Mutations in a minibinder against a Rickettsia felis TPR repeat family protein

The target was a TPR repeat family protein from Rickettsia felis.

Target sequence: MIKYLRFLFAAFLSIIAPISKAEINSNTVSYIDYVDEANKLYKSGQYSLALEAVNKAIHLDSDNSLLYNLKGIILCRSDHANLGLEAFNKAIELNPNDLSFYSNKGMALAQLGKYDLALEVINKALELDPKNSDAQRVKRLLIQKLGN

Starting binder sequence: LSPEIEAIVDRGDPKAFFDALEAMDDDEVTEVFKGFIDKLDDEEVDELMDHLSYVLEQMMKNPDSYGRKFEFTTKFLKLLDAERARRRAQ

This is the structural model for those sequences.
Amino acid sequence: MIKYLRFLFAAFLSIIAPISKAEINSNTVSYIDYVDEANKLYKSGQYSLALEAVNKAIHLDSDNSLLYNLKGIILCRSDHANLGLEAFNKAIELNPNDLSFYSNKGMALAQLGKYDLALEVINKALELDPKNSDAQRVKRLLIQKLGN
Amino acid sequence: LSPEIEAIVDRGDPKAFFDALEAMDDDEVTEVFKGFIDKLDDEEVDELMDHLSYVLEQMMKNPDSYGRKFEFTTKFLKLLDAERARRRAQ
Repeated sequence: MIKYLRFLFAAFLSIIAPISKAEINSNTVSYIDYVDEANKLYKSGQYSLALEAVNKAIHLDSDNSLLYNLKGIILCRSDHANLGLEAFNKAIELNPNDLSFYSNKGMALAQLGKYDLALEVINKALELDPKNSDAQRVKRLLIQKLGN
Repeated sequence: LSPEIEAIVDRGDPKAFFDALEAMDDDEVTEVFKGFIDKLDDEEVDELMDHLSYVLEQMMKNPDSYGRKFEFTTKFLKLLDAERARRRAQ
């Protein structure tokens, strides 16, 4: 009994970076069906349907920054990076301390060829967490683009 | 739970666990997750849902990094929620 729970904790936490138990969002269950649908549609390249599913999830939890971040990711993959920026800006407005939103916004700006603006946003992510390896990697790529 | 999954649990091997799930179809994965849920009491179901919700939230920050583990996480959460509702109705 206890061995099964301990194993499942370790297994699923091994998927993500070293564990700091964060405050649990009690609304995750309310939108999970739409996020599951959106992810499946996104992975199959059905971006318009994936966006519909994400918008339904947002309707259930309209103040959830993670849903706007997910919307931005799907928009960028569907070649709508301008709309993706709007979604990432909403995510940042709702939670200005989540560095993943700045990294994603920076990638969207880079996709649009706006490398100076992308670097400014990535530097903001690094102010929040200087050791973030994804933001550091993106910064190196942007500097390379700007230097040539 | 199958003898293979029990052995993976006993040796504490998350990589082997996800490798096994990757080899399964959707119905087989569902049966594995239901097998784990049958081992959990009501408090353990609640605790696992809290942990998987946290894991999902981290994955939503960059869903492309996680492959089918995103789907495994959402599926398990949905099965846990349904089972919790079923137990409360009894």

All structures and effects on binding were predicted rather than measured, and may be mistaken.

The first design carried the binder mutations E57V+F76R. E57, in helix 4, had hydrogen-bonded to target T28 and touched target L66, while F76, in helix 5, had rested against target L8 and F12. The modelled interface deteriorated severely, and the starting sequence remained the parent. The binder could no longer be placed reliably on the target. A charge among hydrophobic residues, the loss of a hydrogen-bonding side chain, or both may have been responsible.

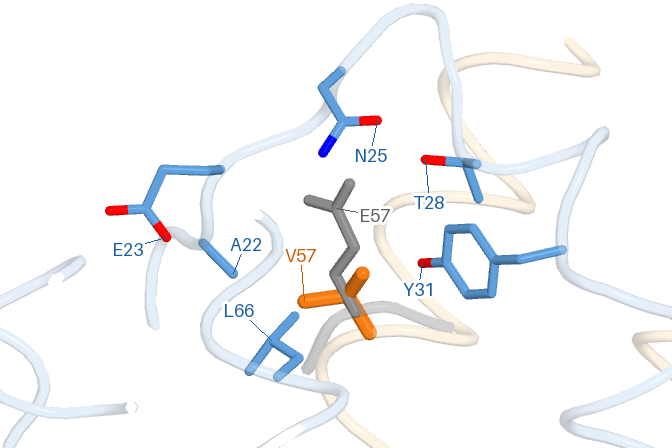
E57V near target T28, Y31 and L66, with the old side chain gray, the new one orange and target residues blue. Dashes in these pictures mark polar contacts in a single prediction; the text counts only contacts that most of the models share.

L1Y+E57V paired the same valine with a change at the binder's N-terminus, where L1 had touched target Y4. This design was predicted to impair binding greatly and was dropped. Again no dependable arrangement emerged. Suspicion fell on the shared E57V, since valine cannot hydrogen-bond through its side chain and suits helices poorly, although it was not tested alone.

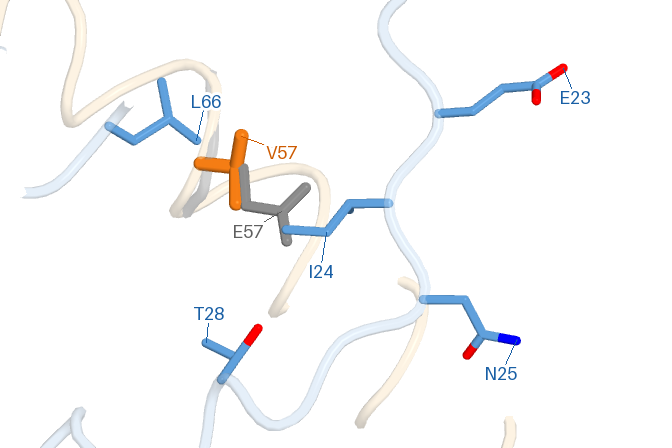
E57V among target E23, I24, T28 and L66.

In L1F+K39R, both original residues, the terminal L1 and K39 of helix 3, had lain against target Y4. The modelled interface improved, and this design became the parent. Both replacements kept that partner, while binder Y54 lost its contacts with target S20 and A22. A phenyl ring and a flat guanidinium group can each stack on tyrosine, so either might have supplied the gain.

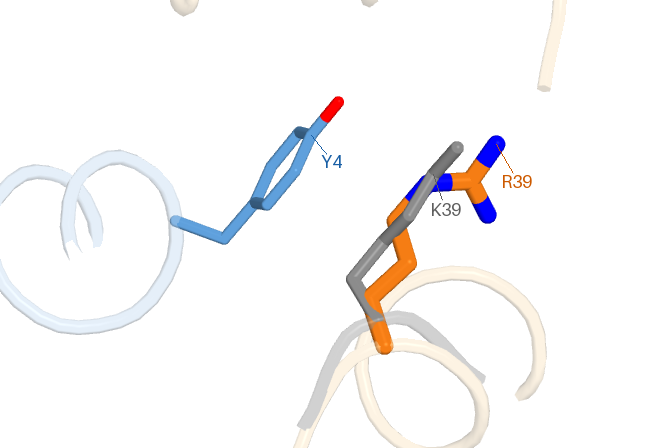
K39R beside target Y4.

D10Q+T73M altered a helix 1 aspartate that had formed a salt bridge with target K3 and a helix 5 threonine that had touched target F12. A large deterioration of the modelled interface followed, and neither mutation was kept. M73 still met target F12, but Q10 only grazed target K3, and binder H51 lost contacts with target F9 and L13. Removing the charge pair was a plausible cause, though methionine's bulk could also have disturbed the packing.

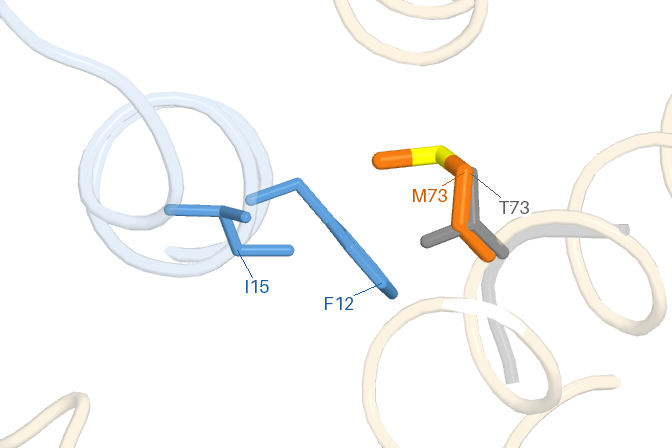
T73M beside target F12 and I15.

Y54R+P63I replaced a helix 4 tyrosine lying on target I16 and a loop proline touching target I73. Together they were predicted to improve binding, and both were carried forward. R54 contacted target I24 instead, while I63 reached target N39, Y42 and L70 as well as I73. Fuller coverage of this largely hydrophobic patch probably helped, but the two contributions were not separated.

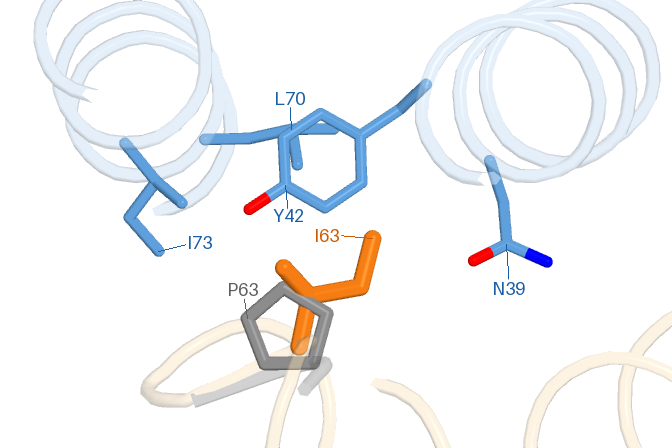
P63I among target N39, Y42, L70 and I73.

K78E reversed the charge of a helix 5 lysine that had leaned on target I32 and formed salt bridges with target D33 and D36. The modelled interface deteriorated sharply, so the lysine stayed. E78 sat close to target D33 and made neither bridge. Attraction had apparently become repulsion on this acidic face of the target helix.

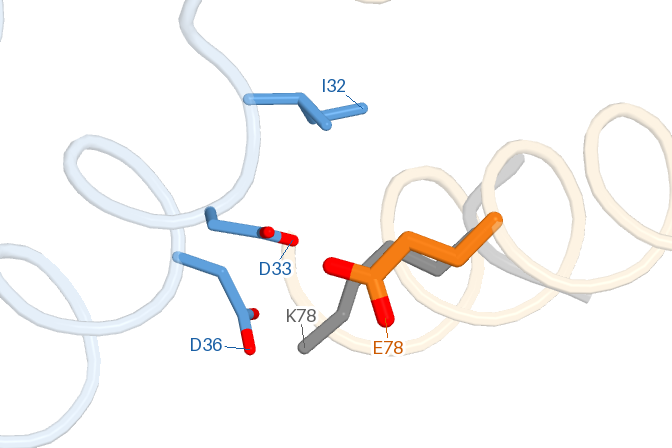
K78E facing target I32, D33 and D36.

Before L56F+T74V, binder L56 in helix 4 had only brushed target T28 and I32, while T74 in helix 5 had touched target I32 and hydrogen-bonded to target D36. Predicted binding was essentially unchanged, and the parent was retained. F56 settled against target T28, Y31, I32 and V35, and V74 kept the threonine's neighbors without the hydrogen bond. The added packing may have offset the lost polar contact.

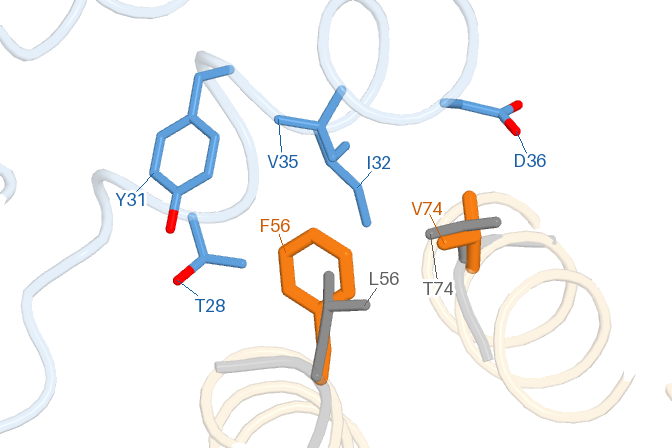
L56F+T74V with target T28, Y31, I32, V35 and D36.

K61R concerned the end of helix 4. The lysine had touched target L66 and S100, paired with target D98, and hydrogen-bonded through its backbone to target N69 and N104. This mutation improved the modelled interface and entered the parent. Arginine kept the same partners, and binder Y66 regained a contact with target I16. The local contacts did not explain the gain, although guanidinium may engage a carboxylate with better geometry.

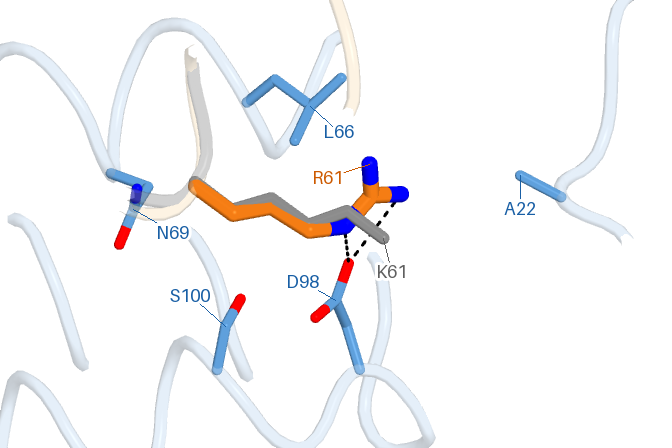
K61R near target L66, N69, D98 and S100.

T74N put an amide in place of the binder threonine that had touched target I32 and hydrogen-bonded to target D36. It was predicted to impair binding strongly and was discarded. N74 hydrogen-bonded to both target D33 and D36, but neither it nor binder K78 packed against target I32. Because valine had preserved that packing and been tolerated alongside L56F, nonpolar contact seemed to matter more here than extra hydrogen bonding.

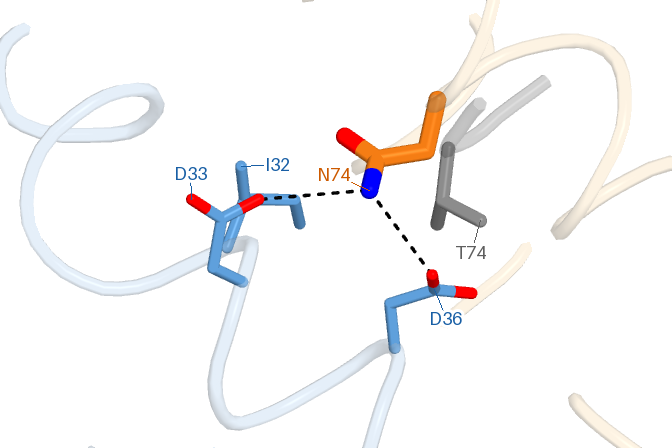
T74N beside target I32, D33 and D36.

R39K+E57Q restored the helix 3 lysine and neutralized a helix 4 glutamate. R39 had touched target Y4 and shared a backbone hydrogen bond with target M1, and E57 had hydrogen-bonded to target S26 and T28. The modelled interface held about level, leaving the parent in place. The bonds to target M1 and S26 disappeared, but K39 still met target Y4, and Q57 kept target T28 and L66. Position 57 thus appeared to need hydrogen bonding more than charge.

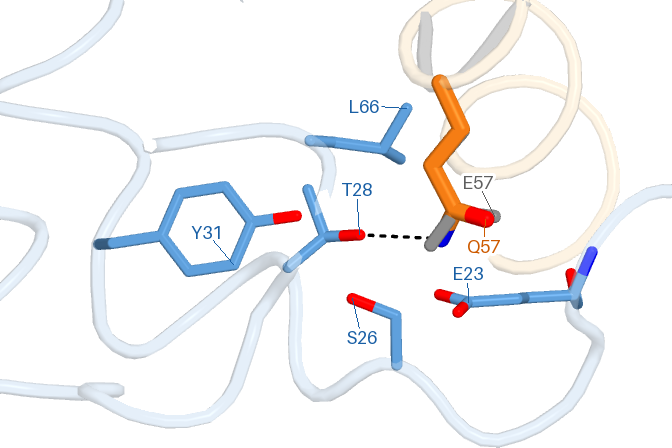
E57Q near target S26, T28, Y31 and L66.

F17L+R61V shortened a helix 2 phenylalanine lying on target F7 and L8, and the arginine that had engaged target L66, D98 and S100. The modelled interface deteriorated markedly, and the design was set aside. L17 reached only target F7. V61 kept its backbone hydrogen bonds but lost target L66 and the salt bridge to target D98. Either shortening could have been costly.

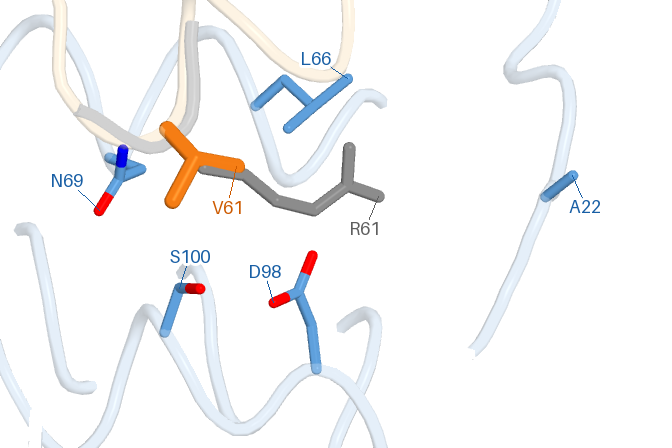
R61V near target L66, N69, D98 and S100.

In Y66H+R68K, the binder's loop tyrosine had covered target I15 and I16, whereas R68 in helix 5 had no persistent partner. The pair was predicted to impair binding and was not adopted. H66 touched only target I15, and K68 remained unengaged. The smaller, more polar histidine was probably a poorer match for the isoleucines.

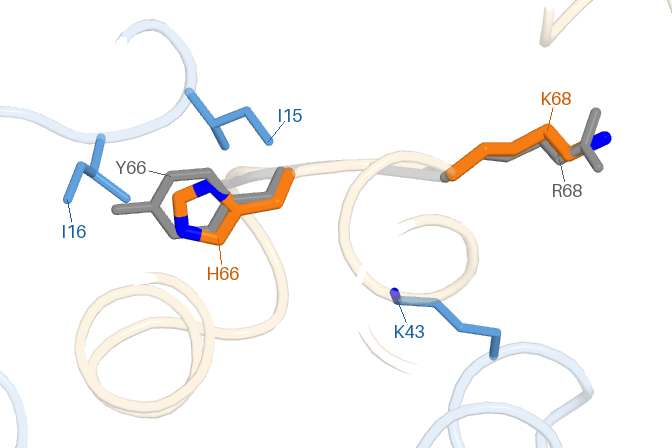
Y66H+R68K with target I15, I16 and K43.

Q58N+N62R changed a helix 4 glutamine that had contacted target I16 and I19, and a loop asparagine that had skimmed target I73. Little changed in predicted binding, and the parent stood. N58 retained only target I16, while R62 formed a new salt bridge with target D134. That bridge may have been worth little in water, or may have been cancelled by the lost packing.

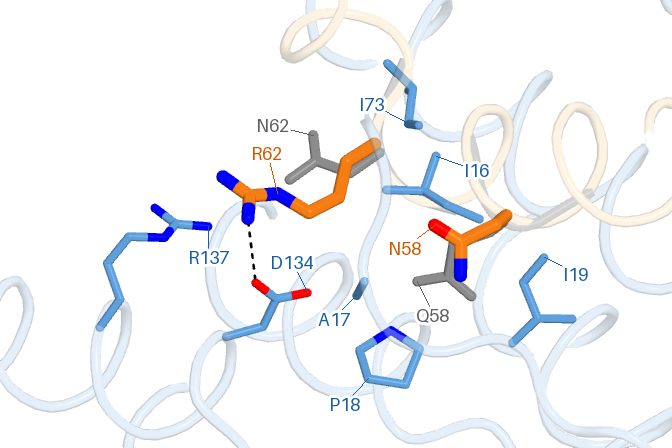
Q58N+N62R with target I16, I19, I73 and D134.

H51V+E57Q+K69Y spanned helices 4 and 5. H51 had touched target F9 and L13 and hydrogen-bonded to the former's backbone, E57 had engaged target S26, T28 and L66, and K69 had lain on target I15. The modelled interface improved, and all three mutations passed into the parent. The packing partners persisted, the hydrogen bonds to target F9 and S26 were lost, and binder F33 regained target F12. V51 and Y69 plausibly suited their hydrophobic neighbors better, although no mutation was isolated.

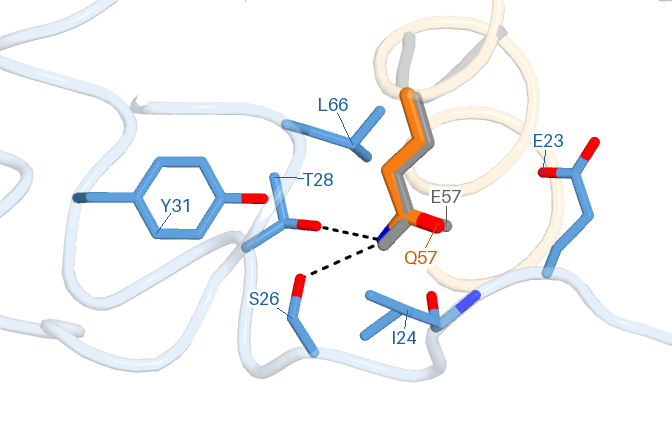
E57Q among target I24, S26, T28 and L66.

R61E+D64Y altered two charged binder residues. R61 had paired with target D98, and D64, in the following loop, had paired with target R77 and hydrogen-bonded to target Y42. A severe impairment of binding was predicted, and the design was rejected. No trustworthy placement of the binder was obtained. Removing both salt bridges while bringing a negative charge toward target D98 was the likely reason.

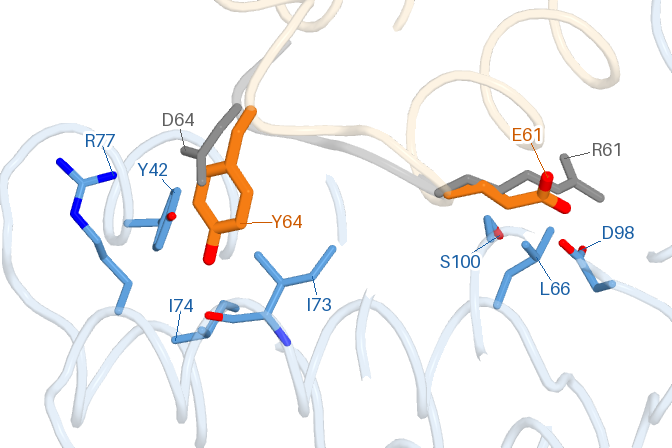
R61E+D64Y laid onto the parent's pose, near target Y42, R77 and D98.

L56I+F76N exchanged the leucine at the fringe of target T28 and I32, and the phenylalanine seated on target L8 and F12. The modelled interface deteriorated greatly, so the parent was kept. I56 packed more closely on the leucine's neighbors, but N76 made no lasting target contact. Since position 56 had tolerated phenylalanine, and both designs with a polar residue at 76 had fared badly, loss of F76 was the likelier cause.

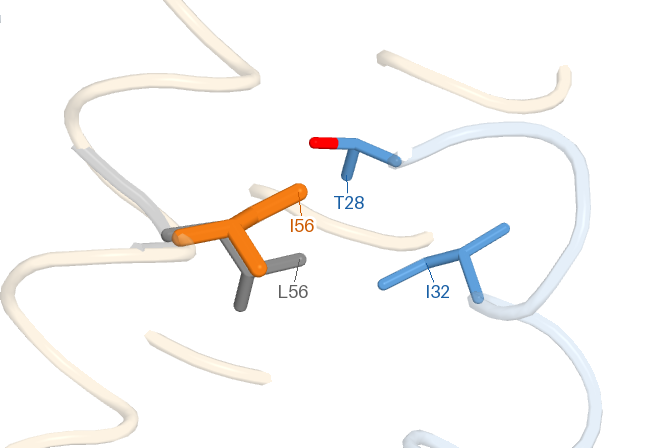
L56I beside target T28 and I32.

R61S placed a small polar residue where the binder's arginine had stretched along target L66 to target D98. On its own, it was predicted to impair binding heavily, and arginine was retained. S61 preserved the backbone hydrogen bonds and hydrogen-bonded to target D98 and S100, but the salt bridge and packing were gone. Together with the other variants, this suggested that the site favored a long, positively charged side chain.

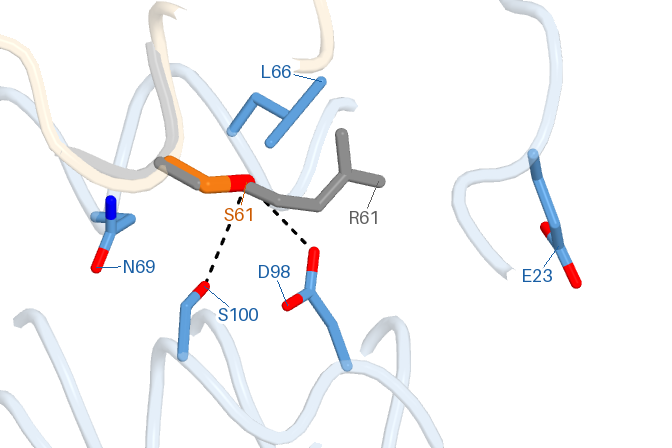
R61S near target L66, N69, D98 and S100.

R68K alone replaced a helix 5 arginine that had made only glancing contact with target K43. The modelled interface neither improved nor deteriorated appreciably, and the mutation was not kept. K68 found no steady partner, as suited a peripheral position. Although the parent had since changed, this pointed to Y66H as the harmful part of Y66H+R68K.

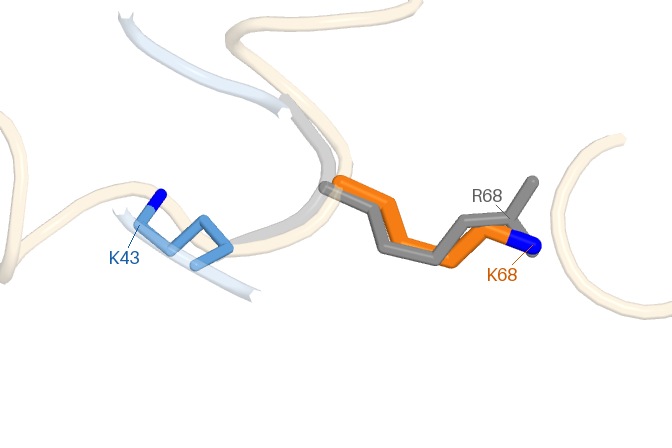
R68K beside target K43.

The best design carried L1F+K39R+H51V+Y54R+E57Q+K61R+P63I+K69Y. Its interface was modelled with confidence, and its predicted binding was far better than that of the starting binder.

Final binder sequence: FSPEIEAIVDRGDPKAFFDALEAMDDDEVTEVFKGFIDRLDDEEVDELMDVLSRVLQQMMRNIDSYGRYFEFTTKFLKLLDAERARRRAQ

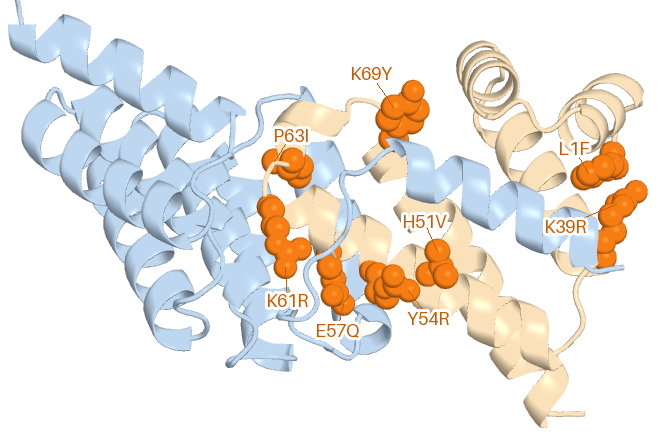
The final complex, with the target pale blue, the binder pale orange and side chains that differ from the start as orange spheres.

Overall, the predictions favored a binder that wrapped the target's N-terminal stretch, from Y4 to I16, in aromatic and aliphatic side chains. Binder F76 and Y66 appeared especially important, supported by F17, F18, F36, L48, V51 and Y69, with the acidic D10 facing target K3. On the target's following helices, the favored binder residues were a long cation at 61, preferably arginine, for target D98, and a lysine at 78 for target D33 and D36. The better models also had a hydrogen-bonding glutamate or glutamine at 57, a hydrophobic isoleucine at 63, an aspartate at 64 opposite target R77, and a side chain at 74 able to pack on target I32.

The predictions disfavored acidic residues facing the target's aspartates, short side chains at binder position 61, and designs with valine at 57 or more polar replacements for the aromatic contacts. New hydrogen bonds did not make up for lost packing or charge pairing at binder positions 61 and 74, and designs with added contacts at 56 or 62 brought no predicted gain.